Scientist: The target is pantothenate kinase from Candidatus Thiomargarita nelsonii, possibly just one domain of it: MKLLIDMGNSAIKWASLKQKRLSTQKAIPYQGDRLDNLLTQAWLKLEVPSQGIWVSNVAGAQKAEILSHWIKTHWGLKPTFIKTSRYSISENRSPRFILAVPR

The starting binder is an antibody Fv: VH: EVQLQQSGVELVRAGSSVKMSCKASGYTYTERNVNWVKQRPGQGLEWIGYNLLDDDDVTYNEKFKGKTTLTVDKSSNTAYMQLRSLTSEDSAVYFCARLYIGKNLPEFYYWGQGTTLTVSS VL: DIQMTQIPSSLSASLGDRVSISCRASQDVGFDLNWYQQKPDGTIKLLIYFISILASGVPSRFSGSGSGTDYSLTISNLEQEDIATYFCQQLYKSPFTFGGGTKLEIK

In silico complex, binder last:
Amino acid sequence: MKLLIDMGNSAIKWASLKQKRLSTQKAIPYQGDRLDNLLTQAWLKLEVPSQGIWVSNVAGAQKAEILSHWIKTHWGLKPTFIKTSRYSISENRSPRFILAVPR
Amino acid sequence: EVQLQQSGVELVRAGSSVKMSCKASGYTYTERNVNWVKQRPGQGLEWIGYNLLDDDDVTYNEKFKGKTTLTVDKSSNTAYMQLRSLTSEDSAVYFCARLYIGKNLPEFYYWGQGTTLTVSS
Amino acid sequence: DIQMTQIPSSLSASLGDRVSISCRASQDVGFDLNWYQQKPDGTIKLLIYFISILASGVPSRFSGSGSGTDYSLTISNLEQEDIATYFCQQLYKSPFTFGGGTKLEIK
């Protein structure tokens, strides 16, 4: 399973990718708790994304560091941060799902 | 059965180096980072650091930076810890451990049996 | 570094008793708190992760609780095999520090 993460300005969103099929998107607003607590509550029961994790982040370096720390500590994995501008998702009104396509 | 097997007892002279190993039996070791922990006789536990499965991502406790080098050999599924410039303060039991959380909880929470290091002057 | 203070450092109780071990963190570690058991032969296993979730194979007489800076491990109906030293650990911020340990003996 692969995990696609969109760290937006007001919420973190994610979807799993299995055999080219995306799951329903999940989202949690940042307001209401520390980001590390939100991640634990959301991902405690999630299948470990052993095939990779790709992150688009517009929420700043501090949130990216917290996310990376959580993933490394609790899953033993390293996320890949990507730039959305390389893949042109403007025609799709759901820009939150960015596939990691090498260019 | 999945186990972390650590290398055997080490008796070494002060000023030398030692390299100890931690090998997983089974397939799951290759998916996780490996933590290293020190326990001196009659003392508590100190976290040394962890190494991610790729060799270029190591996090150290600053106290052990310079004393230790953590590496992984993916081909043999073995993690290594090297200790240098040994003193009597390095005499301890050293554990490797890993933690796995997720949908397949928690079948892979386990510690190695420990490697006892004795440093002689 | 985040300091983890465990109380008591040692404790003696009778079979069937209920005991609690306190772990206090120098700052709020969120859910990133684990408990470990070290048997007299030196072997270590995970008991509890994320404050309150029992690891596989851990008897239900073990429980964990807490929030903020104050956490506890409770063992109800003590059995002979519970003779061990118990450690808490925070995984919120590197270095991932342990409590000083609580040595449990059965009268």

Where do they meet?

Colleague: Along the target's helical stretches from Asp36 to Leu44 and His69 to Trp75, and the adjoining loops, which carry Arg34, Lys45 to Val48, and Gly76 to Lys78. All structures and effects here come from computation, not experiment. Numbering is sequential along each chain rather than by an antibody scheme. Binder residues are marked VH or VL, and unmarked ones belong to the target.

Scientist: Take the starting Fv as the baseline. After VH p.Asp57Asn in CDR-H2, does binding go down?

Colleague: Yes, predicted binding falls sharply. The aspartate forms salt bridges with the target's Lys72 and Lys78, whereas the asparagine design has no reliable placement on the target. The two side chains are similar in size, so losing the negative charge is the likely cause.

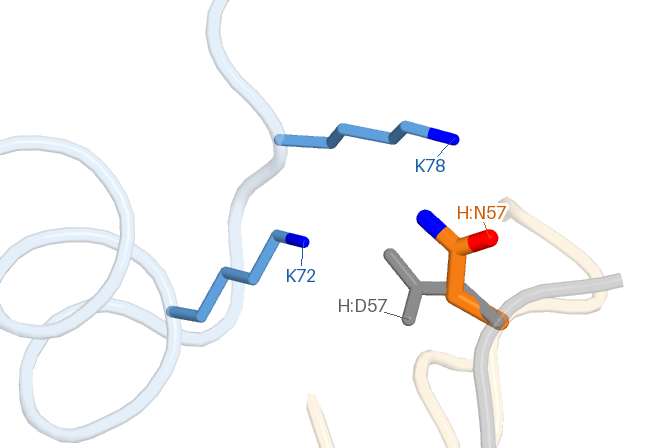
VH p.Asp57Asn is overlaid on the baseline pose, with the old side chain gray, the new one orange, and target Lys72 and Lys78 blue. Each close-up shows one of several predicted models, with close polar atoms joined by dashes; the text goes by what most predictions agree on, which may be fewer bonds.

Scientist: Evaluate the effect of VL p.Phe31Leu, in CDR-L1, on affinity.

Colleague: There is no discernible effect on predicted affinity, and the baseline stays. Phenylalanine rests against Asn37, Thr40 and Gln41, and its backbone hydrogen-bonds to Asn37. Leucine keeps all but the Gln41 contact, suggesting that a smaller hydrophobic side chain covers this helix adequately.

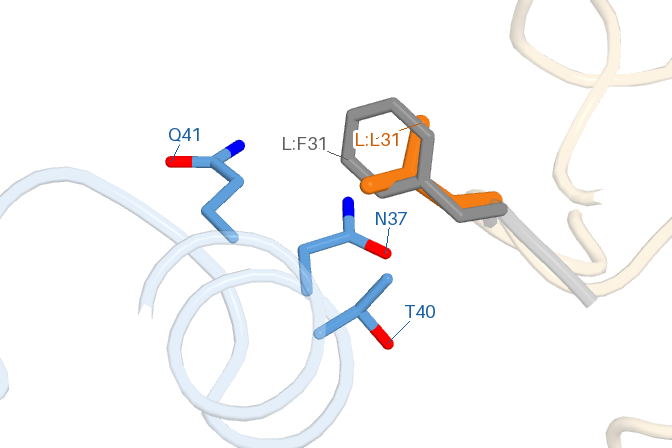
VL p.Phe31Leu is shown with target Asn37, Thr40 and Gln41.

Scientist: I wonder whether VH p.Ile101Thr, in CDR-H3, makes a weaker binder.

Colleague: Yes, a much weaker one in the prediction. Isoleucine only grazes Val48, His74 and Trp75, yet with threonine the complex cannot be modelled with confidence. A hydroxyl may be poorly suited to these largely nonpolar surroundings.

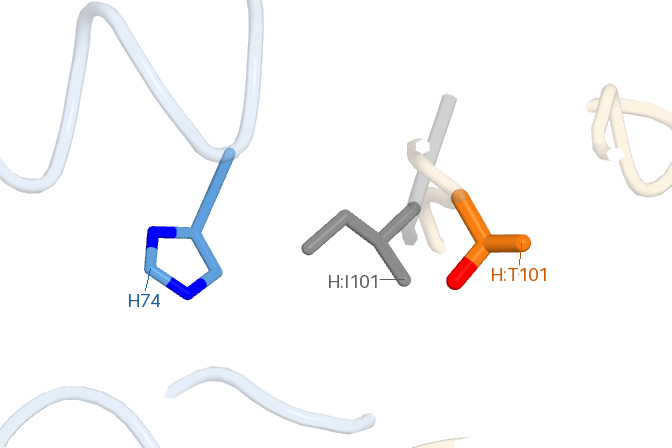
VH p.Ile101Thr is shown beside target His74.

Scientist: Does binding drop after VH p.Lys103Ile, in the same loop?

Colleague: Yes, it is predicted to drop steeply. Lysine brushes the target loop from Lys45 to Val48, and isoleucine leaves the binding arrangement uncertain. Such light contacts do not readily explain so large a loss.

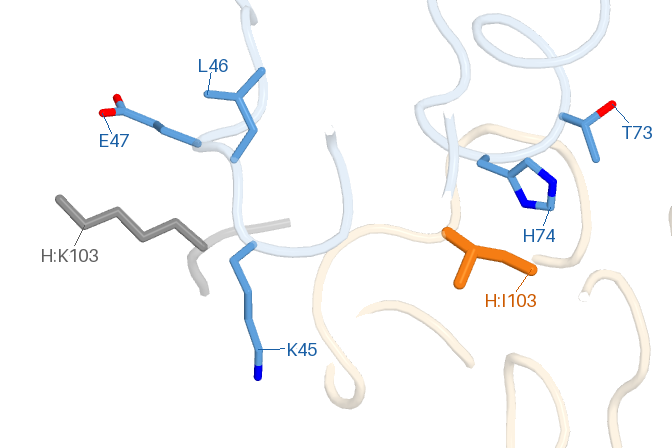
VH p.Lys103Ile is overlaid on the baseline pose near target Lys45, Leu46 and Glu47.

Scientist: What does VL p.Leu91Ser, in CDR-L3, do to affinity?

Colleague: Computed affinity decreases greatly. Leucine lies against Thr73 while its backbone hydrogen-bonds to His69, and no convincing complex emerges with serine. Serine could in principle make the same backbone bond, which points to the missing hydrophobic bulk.

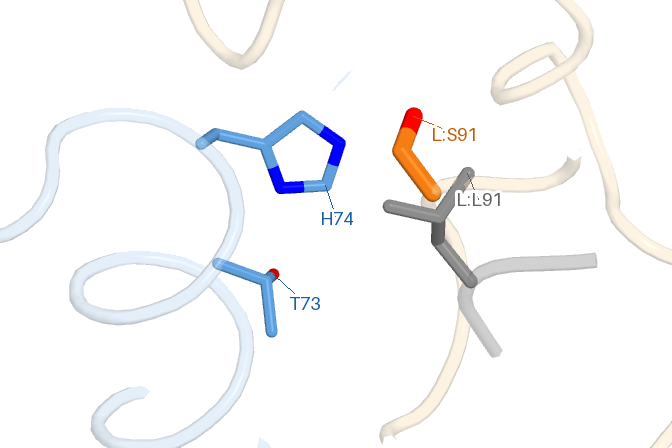
VL p.Leu91Ser is shown with target Thr73 and His74.

Scientist: Might VH p.Arg32Asn, in CDR-H1, weaken the binder?

Colleague: Yes, it is expected to be far weaker. Arginine packs against Trp75, while the asparagine design finds no dependable fit. A long side chain with a flat, charged tip suits an indole ring, and asparagine is probably too short to replace it.

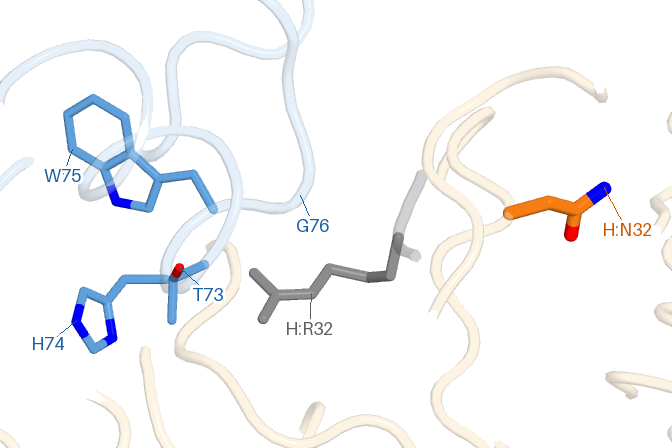
VH p.Arg32Asn is overlaid on the baseline pose beside target Thr73, His74, Trp75 and Gly76.

Scientist: With VH p.Lys103Phe, does binding go down?

Colleague: Yes, modelled binding goes down a long way. Lysine's light touch on the target loop gives way to an uncertain complex. As with isoleucine, a hydrophobic side chain seems to be no substitute here.

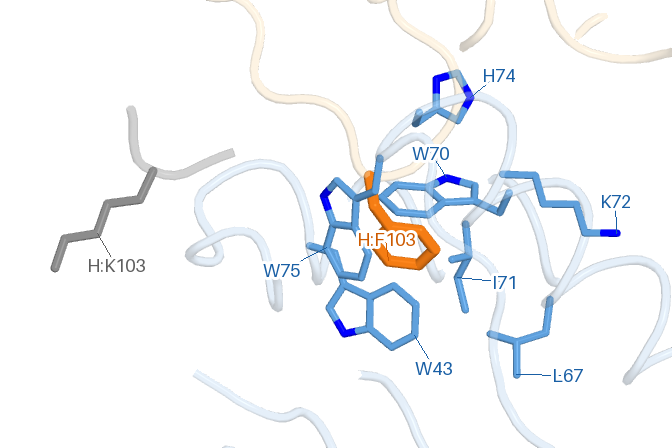
VH p.Lys103Phe is overlaid on the baseline pose among target residues including Trp43, Trp70, His74 and Trp75.

Scientist: Assess the effect of VL p.Asp28Thr, in CDR-L1.

Colleague: Predicted affinity decreases sharply. Aspartate engages Arg34 through a salt bridge, packing and a backbone hydrogen bond. The threonine design cannot be placed reliably, plausibly because a neutral side chain cannot pair with the arginine's charge.

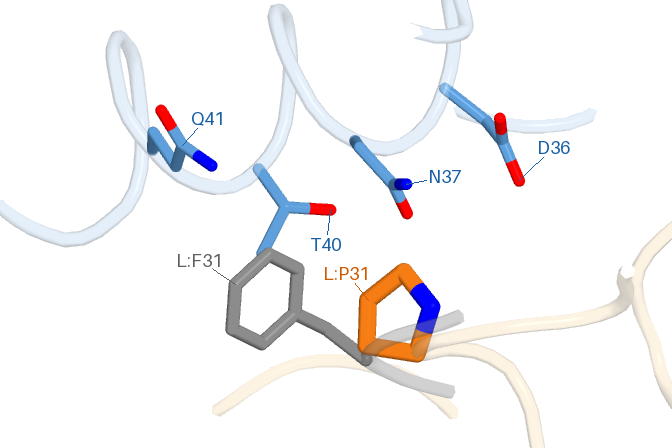
Scientist: And is the binder any weaker with the next substitution?

Colleague: One correction to the order comes first.

I need to restart the document to keep the designs in their proper sequence; the complete version follows in place of the text above only from this point: the design preceding the aspartate substitution is VL p.Phe31Pro, and its predicted affinity also decreases greatly. Phenylalanine covers Asn37, Thr40 and Gln41, but proline yields no trustworthy complex. Since leucine is tolerated, proline's short reach or its constraint on the backbone is the likelier problem.

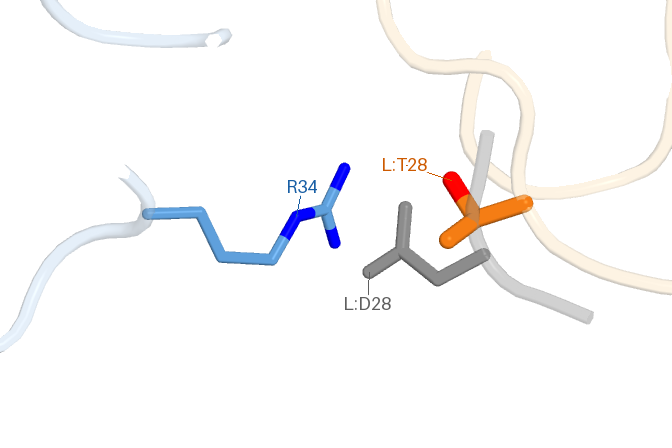
VL p.Asp28Thr is shown beside target Arg34.

Scientist: After VH p.Asp57Thr, does binding fall?

Colleague: Yes, predicted binding falls heavily. The baseline has salt bridges to Lys72 and Lys78, while this design has no settled position on the target. Two different neutral replacements fare alike, strengthening the inference that these lysines need an acidic partner.

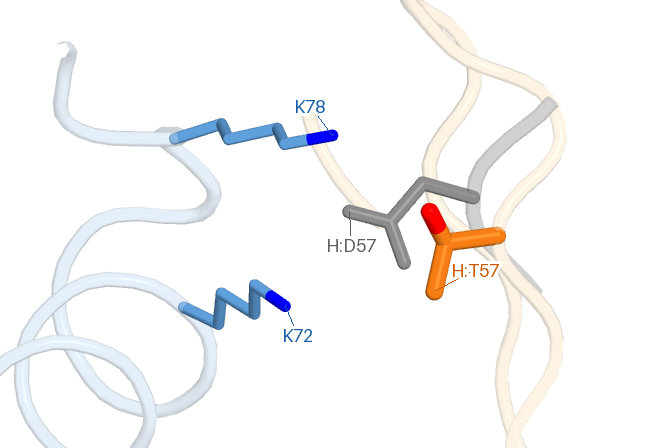
VH p.Asp57Thr is shown with target Lys72 and Lys78.

Scientist: Evaluate VH p.Glu31Ile, in CDR-H1.

Colleague: Computed affinity decreases. Neither side chain makes a consistent contact with the target, but neighboring VH Arg32 loses its packing against Trp75. The effect may therefore be indirect, through the shape of the loop.

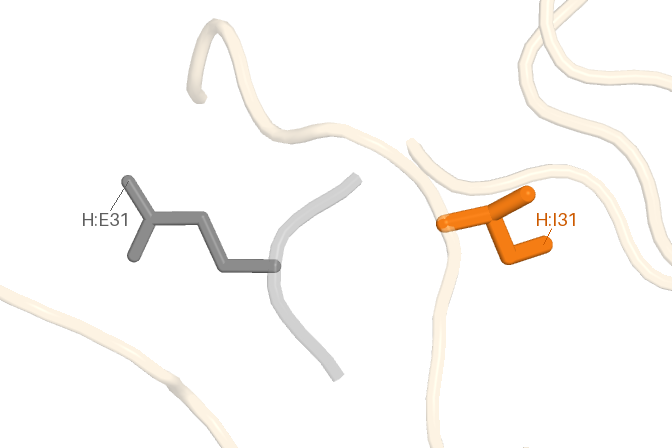
VH p.Glu31Ile is shown with the old binder overlaid on the new pose and no target residue close enough to draw.

Scientist: Can you tell me whether VL p.Tyr92Lys, in CDR-L3, gives a weaker binder?

Colleague: Yes, a far weaker one by prediction. Tyrosine lies against Arg34 and Asp36, with a backbone hydrogen bond to His69. Lysine gives no credible complex, perhaps because it removes a broad ring and brings positive charge near Arg34.

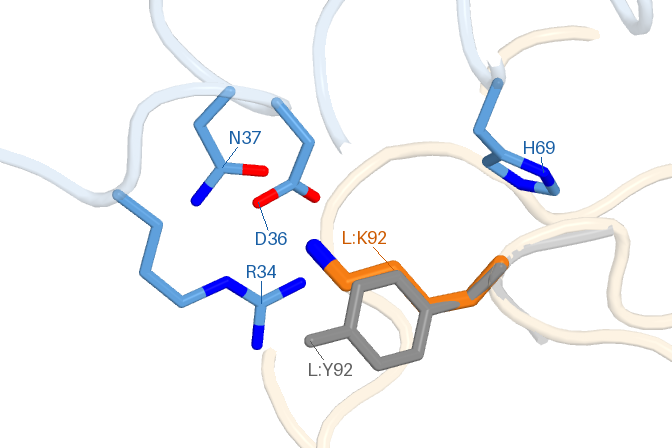
VL p.Tyr92Lys is overlaid on the baseline pose near target Arg34, Asp36, Asn37 and His69.

Scientist: Does binding decline with VL p.Phe50Thr, in CDR-L2?

Colleague: Yes, it is expected to decline severely. The ring spans Thr40, Leu44 and His74, touching both helical stretches. Threonine is probably too small to bridge them, and its design has no reliable docking arrangement.

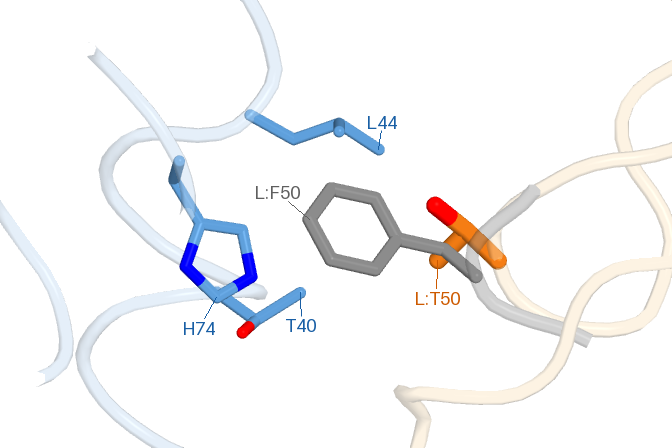
VL p.Phe50Thr is shown with target Thr40, Leu44 and His74.

Scientist: How does VH p.Tyr50Val, in CDR-H2, affect affinity?

Colleague: Modelled affinity decreases greatly. Tyrosine only skims Lys72 and Thr73, yet valine leaves the complex in doubt. The ring may fill space or support nearby loops, though the contacts alone do not establish why it matters.

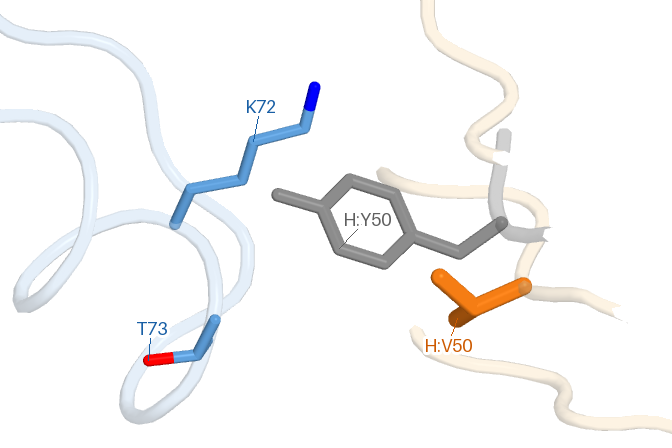
VH p.Tyr50Val is shown beside target Lys72 and Thr73.

Scientist: I wonder if VH p.Lys103Asp makes the binder weaker.

Colleague: Yes, it is predicted to be much weaker. Lysine lightly meets the loop containing Glu47, and the aspartate design cannot be positioned with confidence. Repulsion from Glu47 could contribute, but would not explain the losses with neutral replacements.

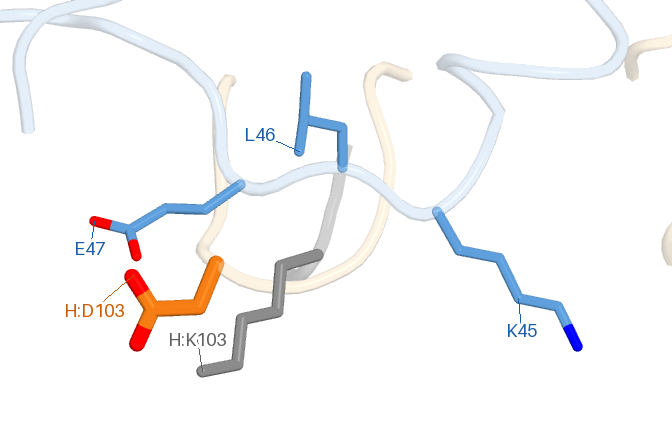
VH p.Lys103Asp is shown with target Lys45, Leu46 and Glu47.

Scientist: And after VH p.Lys103Arg, does binding go down?

Colleague: Yes, computed binding goes down sharply. Arginine keeps the positive charge, yet yields no dependable complex in place of lysine's glancing contacts. Charge alone thus seems insufficient, and lysine's slender, flexible shape may matter too.

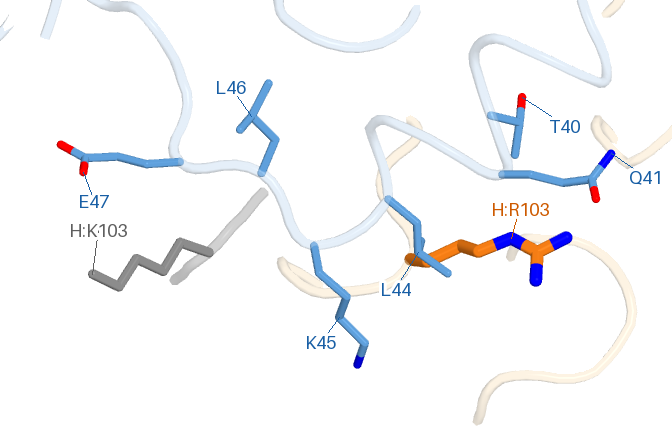
VH p.Lys103Arg is overlaid on the baseline pose near target residues including Leu44, Lys45, Leu46 and Glu47.

Scientist: Evaluate the effect of VH p.Asn33Gln, in CDR-H1.

Colleague: Predicted affinity increases, and this design becomes the baseline. Glutamine keeps asparagine's hydrogen bond to the backbone of Lys72. The gains lie in CDR-H3: VH Lys103 forms a backbone-to-backbone hydrogen bond with Val48, and VH Leu105 settles against Trp70 and Trp75. The extra methylene may preserve the original bond while letting that loop sit closer.

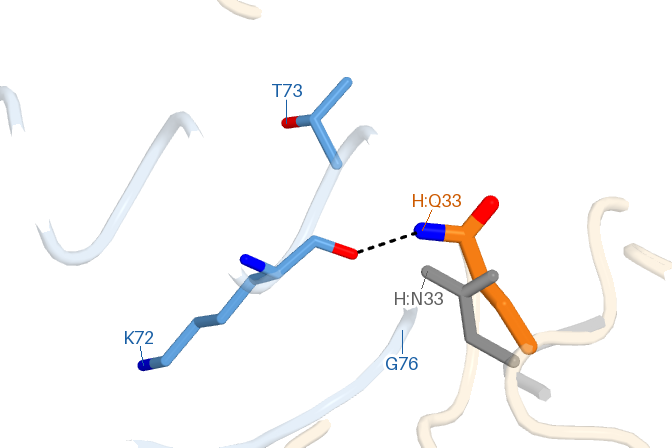
VH p.Asn33Gln is shown with target Lys72, Thr73 and Gly76.

Scientist: On that baseline, might VL p.Phe96Leu, in CDR-L3, make a weaker binder?

Colleague: Not weaker; it is predicted to be stronger, in fact, and the substitution is kept. Phenylalanine presses against His69 and Thr73, which leucine only brushes. Meanwhile, VH Tyr50 gains packing against Lys72 and a hydrogen bond to Thr73, and VH Asp57 gains packing against Lys78. Less bulk here may let CDR-H2 approach the target more closely.

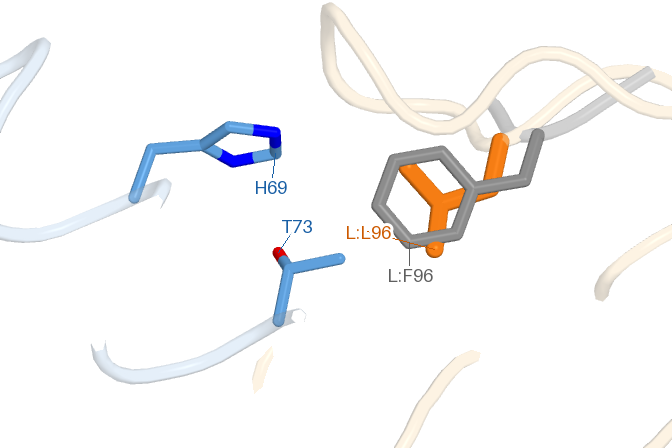
VL p.Phe96Leu is shown beside target His69 and Thr73.

Scientist: Which design is best overall?

Colleague: The one carrying VH p.Asn33Gln/VL p.Phe96Leu. It is predicted to be far better than the start, and its interface is modelled with confidence.

Its sequence is: VH: EVQLQQSGVELVRAGSSVKMSCKASGYTYTERQVNWVKQRPGQGLEWIGYNLLDDDDVTYNEKFKGKTTLTVDKSSNTAYMQLRSLTSEDSAVYFCARLYIGKNLPEFYYWGQGTTLTVSS VL: DIQMTQIPSSLSASLGDRVSISCRASQDVGFDLNWYQQKPDGTIKLLIYFISILASGVPSRFSGSGSGTDYSLTISNLEQEDIATYFCQQLYKSPLTFGGGTKLEIK

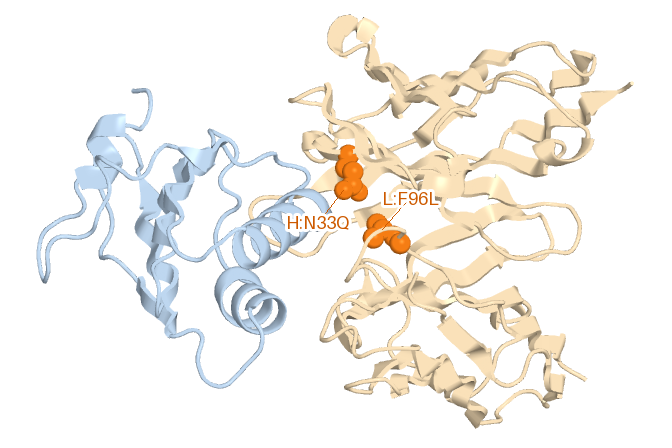
The final complex is shown with the target pale blue, the binder pale orange, and the side chains changed by VH p.Asn33Gln/VL p.Phe96Leu as orange spheres.

Scientist: What does this target want from a binder?

Colleague: The predictions favor acidic partners for its basic residues: VH Asp57 for Lys72 and Lys78, and VL Asp28 for Arg34. They also favor substantial packing across the helices, with VL Phe50 over Thr40, Leu44 and His74, VL Leu91 against Thr73, and VL Tyr92 against Arg34 and Asp36. Trp75 is met by VH Arg32, VH Ile101 and VH Leu105. Either phenylalanine or leucine serves at VL position 31.

Near Lys72 and Thr73, they favor small adjustments of size that preserve chemistry: glutamine at VH position 33 and leucine at VL position 96, both accompanied by new contacts elsewhere. VH Tyr50 and VH Lys103 are best retained, however slight their initial contacts look.

They argue against neutralizing those aspartates, replacing the packing residues with small polar ones, or placing proline at VL position 31, lysine at VL position 92 or isoleucine at VH position 31.